# A nanobody against a nuclear transport factor 2 family protein

The target is a nuclear transport factor 2 family protein from *Aurantimonas* sp. CSK15Z-1, possibly a single domain of it.

Target sequence: MSDIEFAVRRFVEAFNASDWSGLAGLLAEDVAYDPAGGERLIGRQAVHEHLALQARKGRRTLEDLAVFRTEDAPRAALECTLRLDAAPDGARTRRAAALFFDIDDGWISRITAYERPAG

Starting nanobody (VHH) sequence: QVQLQESGGGLVQAGGSLRLSCAASGRTISTYTMGWFRQAPGKEREFVAAVFPGSGSPYNADSVKGRFTISRDNAKNTVSLQMNSLKPEDTAVYYCAALDPSSGHLFAWDYWGQGTQVTVSS

Predicted complex (target, then binder):
């Protein structure tokens, strides 16, 4: 029952630790990731490279977590705040964000990400 | 390679408290997610609580939220479960478990203790 929320929290722990190898290990080999902007990415390595590239722009942290899940399917939504401490100056921004997760056979198989646009 | 041994179980009256401890050996637990599970007679093993290695953030199952507190002590290589406001429904064998962060499967815990009996009388 709580396993789906635990899965989301494992993802967040890896994300907030900037552990891209550990995060990629939580994903299905053919994971589909729809980032907040741009085209869909397919596969662990594509997601790993994307997140590592975004990390070069600054440290990203997910805060203020609220996890929601369905009763009928292994799906969850994460409502949160995305904090960016931009490199190199450390300029800080915060945006409302949501991530949607599909889980299949103990692996994250799909992530869809949304962010409130910059103002 | 990680051996886990629970202690602190016993008989307690409803409303009472117990503190379970789990001693780890073989390797340090500093990088593991540590957790507690329980299994009542005739029921499936259920998740109780976990604590993440980096953040130290606890995560509790809804059924024990506000009553149970998981904590870890990396220097002593132990994890503890403080159980307050115990109910007869909490009667179960409690298991300590460790999750290797290098394991990919979301729900496969790698190491388990032998369990300790907690009995809550009405």
């Amino acid at each position: 029952m709580s396993d789906i929320e635990f899965a989301v929290r494992r993802f967040v722990e890896a994300f907030n630790a900037s552990d891209w190898s550990g995060l990629a290990g939580l994903l299905a080999e053919d994971v589909a990731y729809d980032p907040a902007g741009g085209e869909r990415l397919i596969g662990r390595q594509a997601v790993h490279e994307h997140l590592a590239l975004q990390a070069r722009k600054g440290r990203r942290t997910l805060e203020d977590l609220a996890v929601f899940r369905t009763e009928d399917a292994p799906r969850a939504a994460l409502e949160c705040t995305l904090r960016l401490d931009a490199a190199p100056d450390g300029a800080r921004t915060r945006r409302a964000a949501a991530l949607f997760f599909d889980i299949d056979d103990g692996w994250i198989s799909r992530i869809t990400a949304y962010e409130r646009p910059a103002g | 390679q990680v051996q886990l041994q629970e202690s602190g179980g016993g008989l307690v009256q409803a409303g009472g408290s117990l503190r379970l401890s789990c001693a780890a050996s073989g390797r340090t637990i500093s990088t593991y997610t540590m957790g507690w599970f329980r299994q009542a007679p005739g029921k499936e093993r259920e998740f109780v609580a976990a604590v993440f290695p980096g953040s130290g953030s606890p995560y509790n199952a809804d059924s024990v939220k506000g009553r149970f507190t998981i904590s870890r002590d990396n220097a002593k290589n132990t994890v503890s479960l403080q159980m307050n406001s115990l109910k007869p429904e909490d009667t179960a064998v409690y298991y300590c478990a460790a999750l290797d962060p290098s394991s990919g499967h979301l729900f496969a815990w790698d190491y388990w203790g032998q369990g300790t009996q907690v009995t809550v009388s009405s």

The site centres on a target helix bearing Phe6, Arg9, Arg10 and Glu13. The nanobody's CDR1 and CDR2 meet this helix, while CDR3 also reaches the target's Leu26 and the stretch from Ile103 to Ile108. Numbering is sequential along each chain, not by an antibody scheme.

All structures and outcomes are model predictions, and experiments might show otherwise. Each candidate is compared with its parent, the best design so far.

## 1. Phe52→Leu

The affinity of the Phe52→Leu variant is estimated to be far lower than the parent's. In CDR2, the phenyl ring lies against the target's Phe6, Arg9, Arg10 and Glu13. With leucine, no reliable binding pose emerges, suggesting that this helix face needs a broad, flat partner.

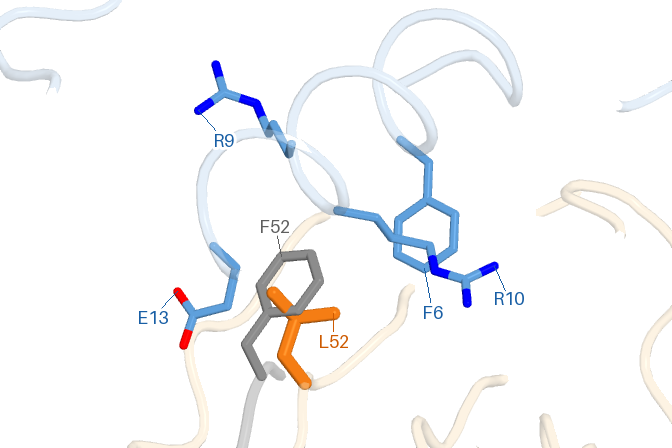
Phe52→Leu beside target Phe6, Arg9, Arg10 and Glu13, with the old side chain gray, the new one orange and target residues blue. Throughout, dashed lines are the polar contacts of just the one model drawn; the text goes by what most predictions agree on, which may be fewer bonds.

## 2. Phe52→Tyr

Carrying Phe52→Tyr, the nanobody is predicted to be a much weaker binder. Again the complex cannot be modelled with confidence. Tyrosine keeps the ring, so aromaticity alone is insufficient; its hydroxyl may lack room or a polar partner.

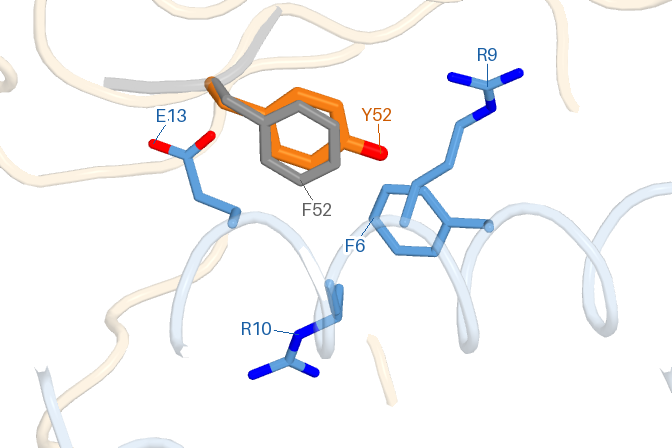
Phe52→Tyr, laid onto the parent's pose, with target Phe6, Arg9, Arg10 and Glu13.

## 3. Leu106→Val

For Leu106→Val, predicted binding goes down. This CDR3 leucine nestles among the target's Ala7, Leu26, Ile103, Gly106, Trp107 and Ile108. Valine keeps the backbone hydrogen bonds to target Arg10 and Gly106 but loses Ile103, Trp107 and Ile108. The shorter side chain probably underfills a largely hydrophobic pocket.

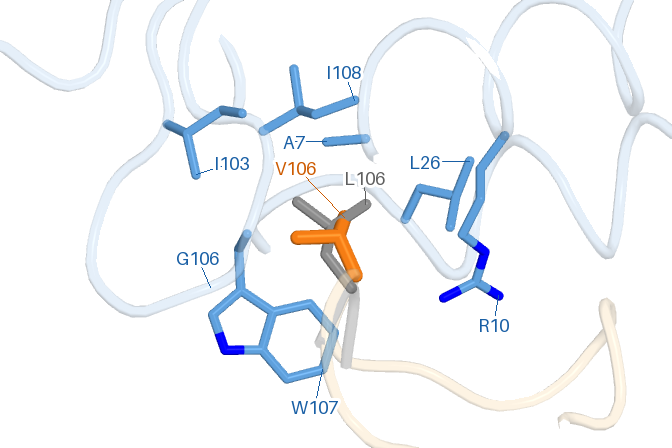
Leu106→Val among target Ala7, Arg10, Leu26, Ile103, Gly106, Trp107 and Ile108.

## 4. Gly104→Ala

In CDR3, Gly104→Ala decreases the computed affinity. Glycine only grazes the target's Gly25, Leu26, Gly106 and Trp107, and alanine does much the same, without Gly106. So small a change in contacts explains little; the loop may need glycine's conformational freedom.

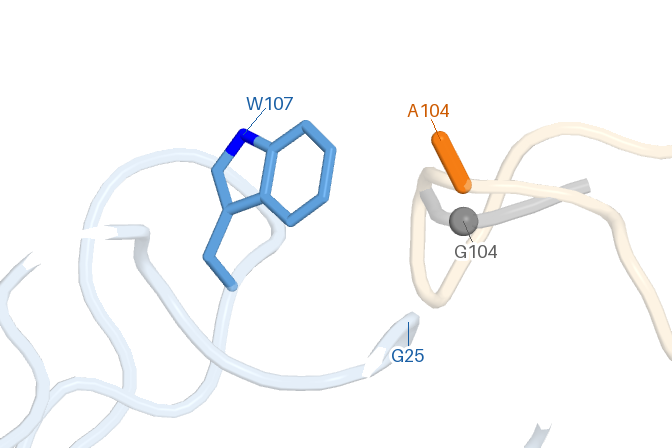
Gly104→Ala near target Gly25 and Trp107.

## 5. Thr33→Leu

With Thr33→Leu, the modelled affinity slips. The CDR1 threonine rests on target Phe6, and leucine reaches Arg10 as well. The nanobody's Phe107 gains contact with Phe6, but its Gly54 and Ser55 lose their backbone hydrogen bonds to target Glu13, and its Leu99 leaves Arg10. The extra bulk appears to displace its neighbours.

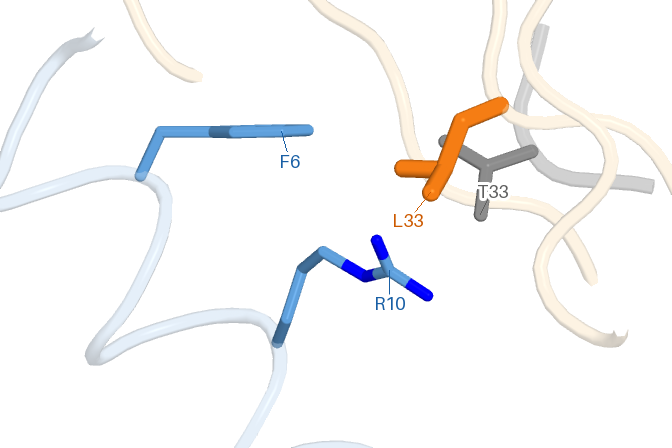
Thr33→Leu with target Phe6 and Arg10.

## 6. Thr33→Asn

After Thr33→Asn, the nanobody is expected to show rough parity in affinity with the parent. Asparagine still sits against target Phe6. The nanobody's Gly54 loses its hydrogen bond to target Glu13, while its Phe47 picks up target Asp3. Position 33 seems to accept a compact polar residue more readily than leucine, and the parent keeps threonine.

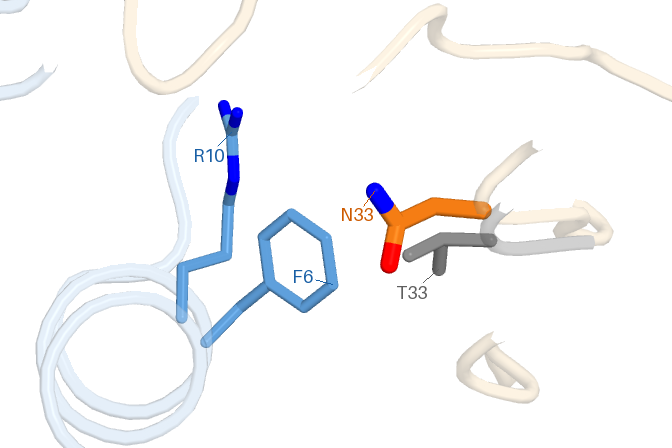
Thr33→Asn with target Phe6 and Arg10.

## 7. Gly104→Arg

The Gly104→Arg variant's affinity is estimated to be lower than the parent's. Where glycine barely meets the target, arginine leans on target Trp107 but also approaches the like-charged Arg44. Repulsion may contribute, though the loss with neutral alanine suggests that a side chain here is itself a burden.

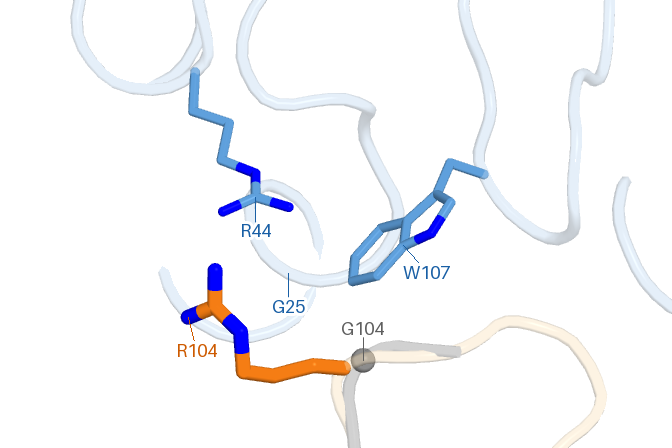
Gly104→Arg near target Gly25, Arg44 and Trp107.

## 8. Leu99→Gln

Carrying Leu99→Gln, the nanobody is predicted to bind more strongly. Glutamine preserves this CDR3 position's packing against target Phe6 and Arg10 and adds a hydrogen bond to Arg10. An amide plausibly suits that charged neighbour better than a hydrocarbon does. The nanobody's Leu106 and Phe107 also gain contact with target Arg10 and Met1, respectively, while its Tyr59 leaves Arg9. This candidate becomes the parent.

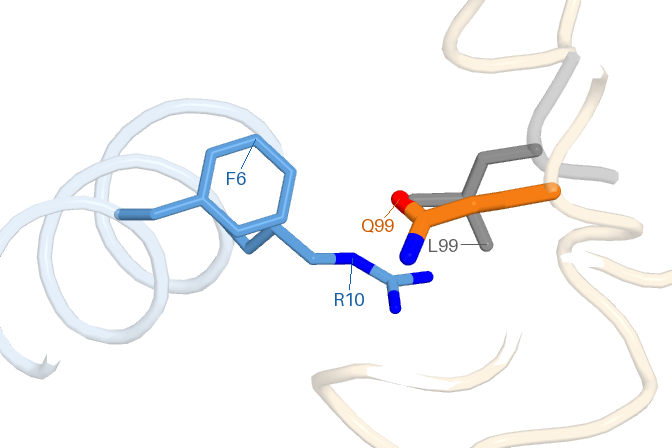
Leu99→Gln with target Phe6 and Arg10.

## 9. Gly54→Arg

For Gly54→Arg, predicted binding stays about where it was. In this parent, the CDR2 glycine only brushes target Glu13. Arginine makes a backbone hydrogen bond to it and touches target Ala17, and the nanobody's Tyr59 regains Arg9. These additions bring no evident benefit, so glycine stays.

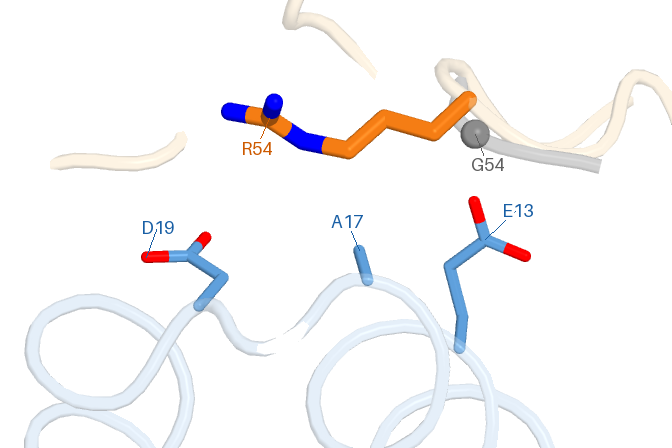
Gly54→Arg near target Glu13, Ala17 and Asp19.

## 10. His105→Gly

Within CDR3, His105→Gly increases the computed affinity. Histidine lies against target Gly106 and Trp107 and hydrogen-bonds to the backbone of target Asp105. Glycine gives these up, keeps the backbone bond to target Arg10, and forms a main-chain hydrogen bond with target Gly25. Although the nanobody's Leu106 stops packing on Arg10, removing the ring may let the loop settle more comfortably. The mutation joins Gln99 in the new parent.

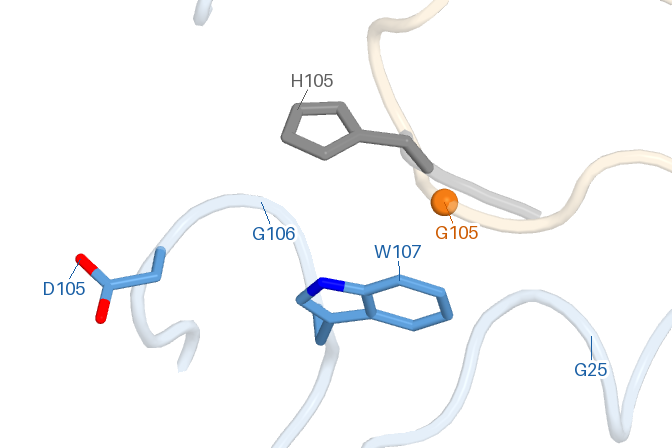
His105→Gly with target Gly25, Asp105, Gly106 and Trp107.

## 11. Phe107→Tyr

With Phe107→Tyr, the modelled affinity is essentially preserved. Both rings at this CDR3 position contact target Asp3, Phe6, Ala7 and Gly106. Tyrosine trades contact with target Ser2 for a hydrogen bond to the Asp3 backbone, while the nanobody's Gly54 loses its bond to target Glu13. The changes may offset one another, and phenylalanine remains.

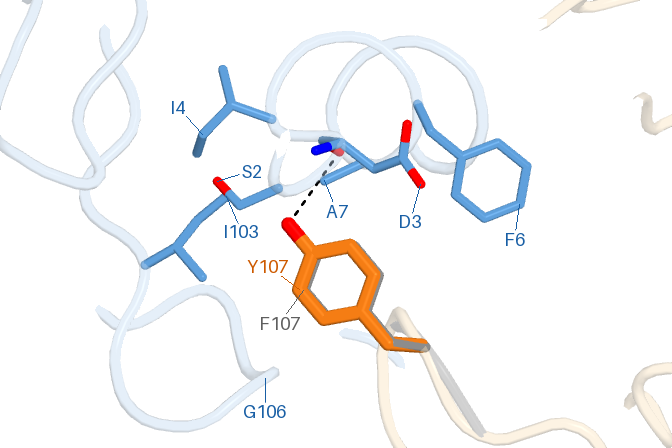
Phe107→Tyr among target Ser2, Asp3, Ile4, Phe6, Ala7, Ile103 and Gly106.

## 12. Gly54→Arg

After Gly54→Arg, now alongside Gly105, the nanobody is expected to roughly match its parent in affinity. Here glycine already has the backbone hydrogen bond to target Glu13. Arginine retains it, bonds to the backbone of target Asn16 and touches Ala17, while the nanobody's Pro53 meets Glu13. The nearby positive charge of target Arg59 may cancel any gain, and the mutation is not kept.

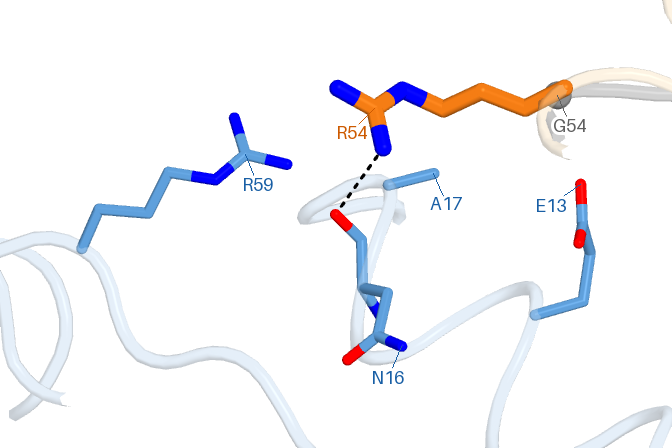
Gly54→Arg with target Glu13, Asn16, Ala17 and Arg59.

## 13. Ala50→Pro

The affinity of the Ala50→Pro variant is estimated to fall below the parent's. Proline keeps this CDR2 position's contact with target Phe6 and adds Met1, and the nanobody's Phe47 also reaches Phe6. However, its Ser55 loses the side-chain hydrogen bond to target Glu13, its Tyr59 leaves Glu5 and Phe6, and its Asp62 nears the like-charged Glu5. Proline's constrained backbone may shift how CDR2 sits.

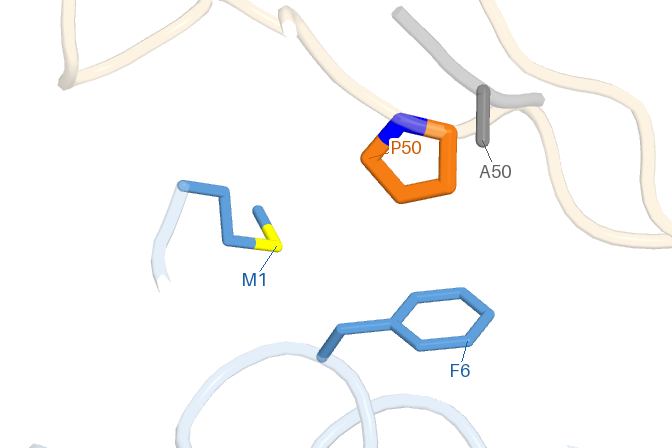
Ala50→Pro with target Met1 and Phe6.

## 14. Ser55→Phe

Carrying Ser55→Phe, the nanobody is predicted to be a far weaker binder. The CDR2 serine holds target Glu13 through both backbone and hydroxyl, whereas phenylalanine makes no lasting contact. The nanobody's Gly54 also releases Glu13, and its Gln99 stops packing on target Arg10. A new hydrogen bond from its Ser57 to Glu13 apparently cannot replace a small donor well placed against the carboxylate.

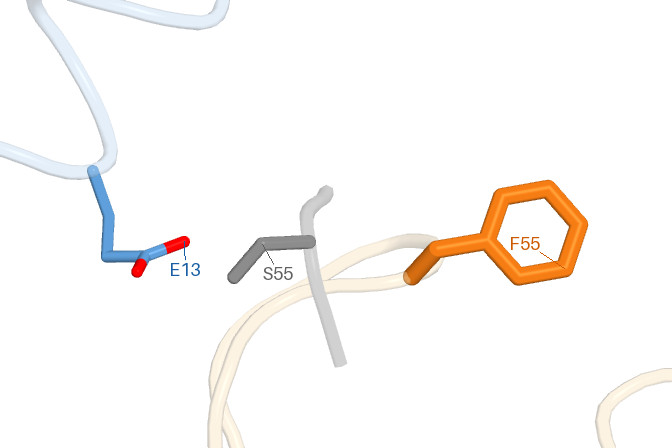
Ser55→Phe with target Glu13.

## 15. Ala108→Arg

For Ala108→Arg, predicted binding goes up. Neither residue at this CDR3 position touches the target consistently, so the contacts do not explain the gain. An indirect effect on loop shape or overall charge is possible. The mutation is kept.

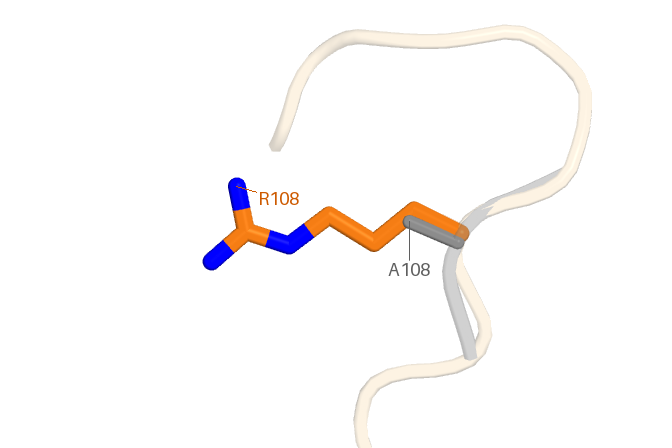
Ala108→Arg, with no target residue close enough to be drawn.

## The resulting design

The best design combines Leu99→Gln, His105→Gly and Ala108→Arg. Its interface is modelled with confidence, and it is predicted to bind far better than the starting nanobody.

Final sequence: QVQLQESGGGLVQAGGSLRLSCAASGRTISTYTMGWFRQAPGKEREFVAAVFPGSGSPYNADSVKGRFTISRDNAKNTVSLQMNSLKPEDTAVYYCAAQDPSSGGLFRWDYWGQGTQVTVSS

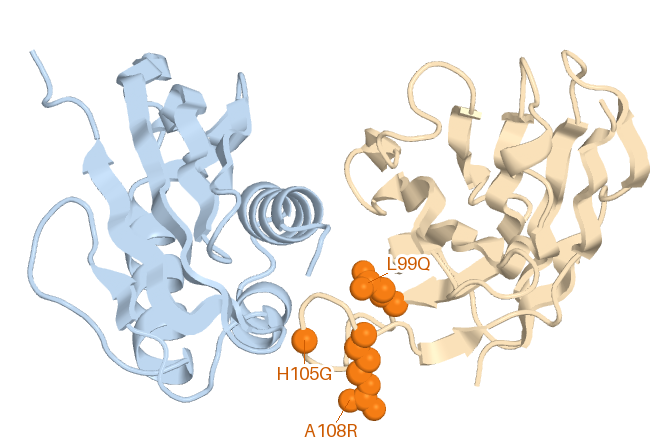
The final complex, target pale blue and nanobody pale orange, with side chains that differ from the start as orange spheres.

## What this target wants

Along the target helix, the predictions favor phenylalanine at nanobody position 52, serine at 55 to hold Glu13, and glutamine at 99 to engage Arg10. Target Phe6 is further surrounded by a compact residue at 33, Ala50, Tyr59, an aromatic ring at 107 and Trp109, all from the nanobody.

In CDR3, they favor leucine at 106 to fill the hydrophobic pocket, preceded by glycines at 104 and 105, with the backbone bonding to target Arg10, Gly25 and Gly106. Arginine at 108 is favored for reasons that remain unclear.

They argue most strongly against leucine or tyrosine at 52 and a bulky ring at 55, and also against leucine at 33, proline at 50, a side chain at 104 or a shorter one at 106. Extra contacts alone, as with arginine at 54, need not improve predicted binding.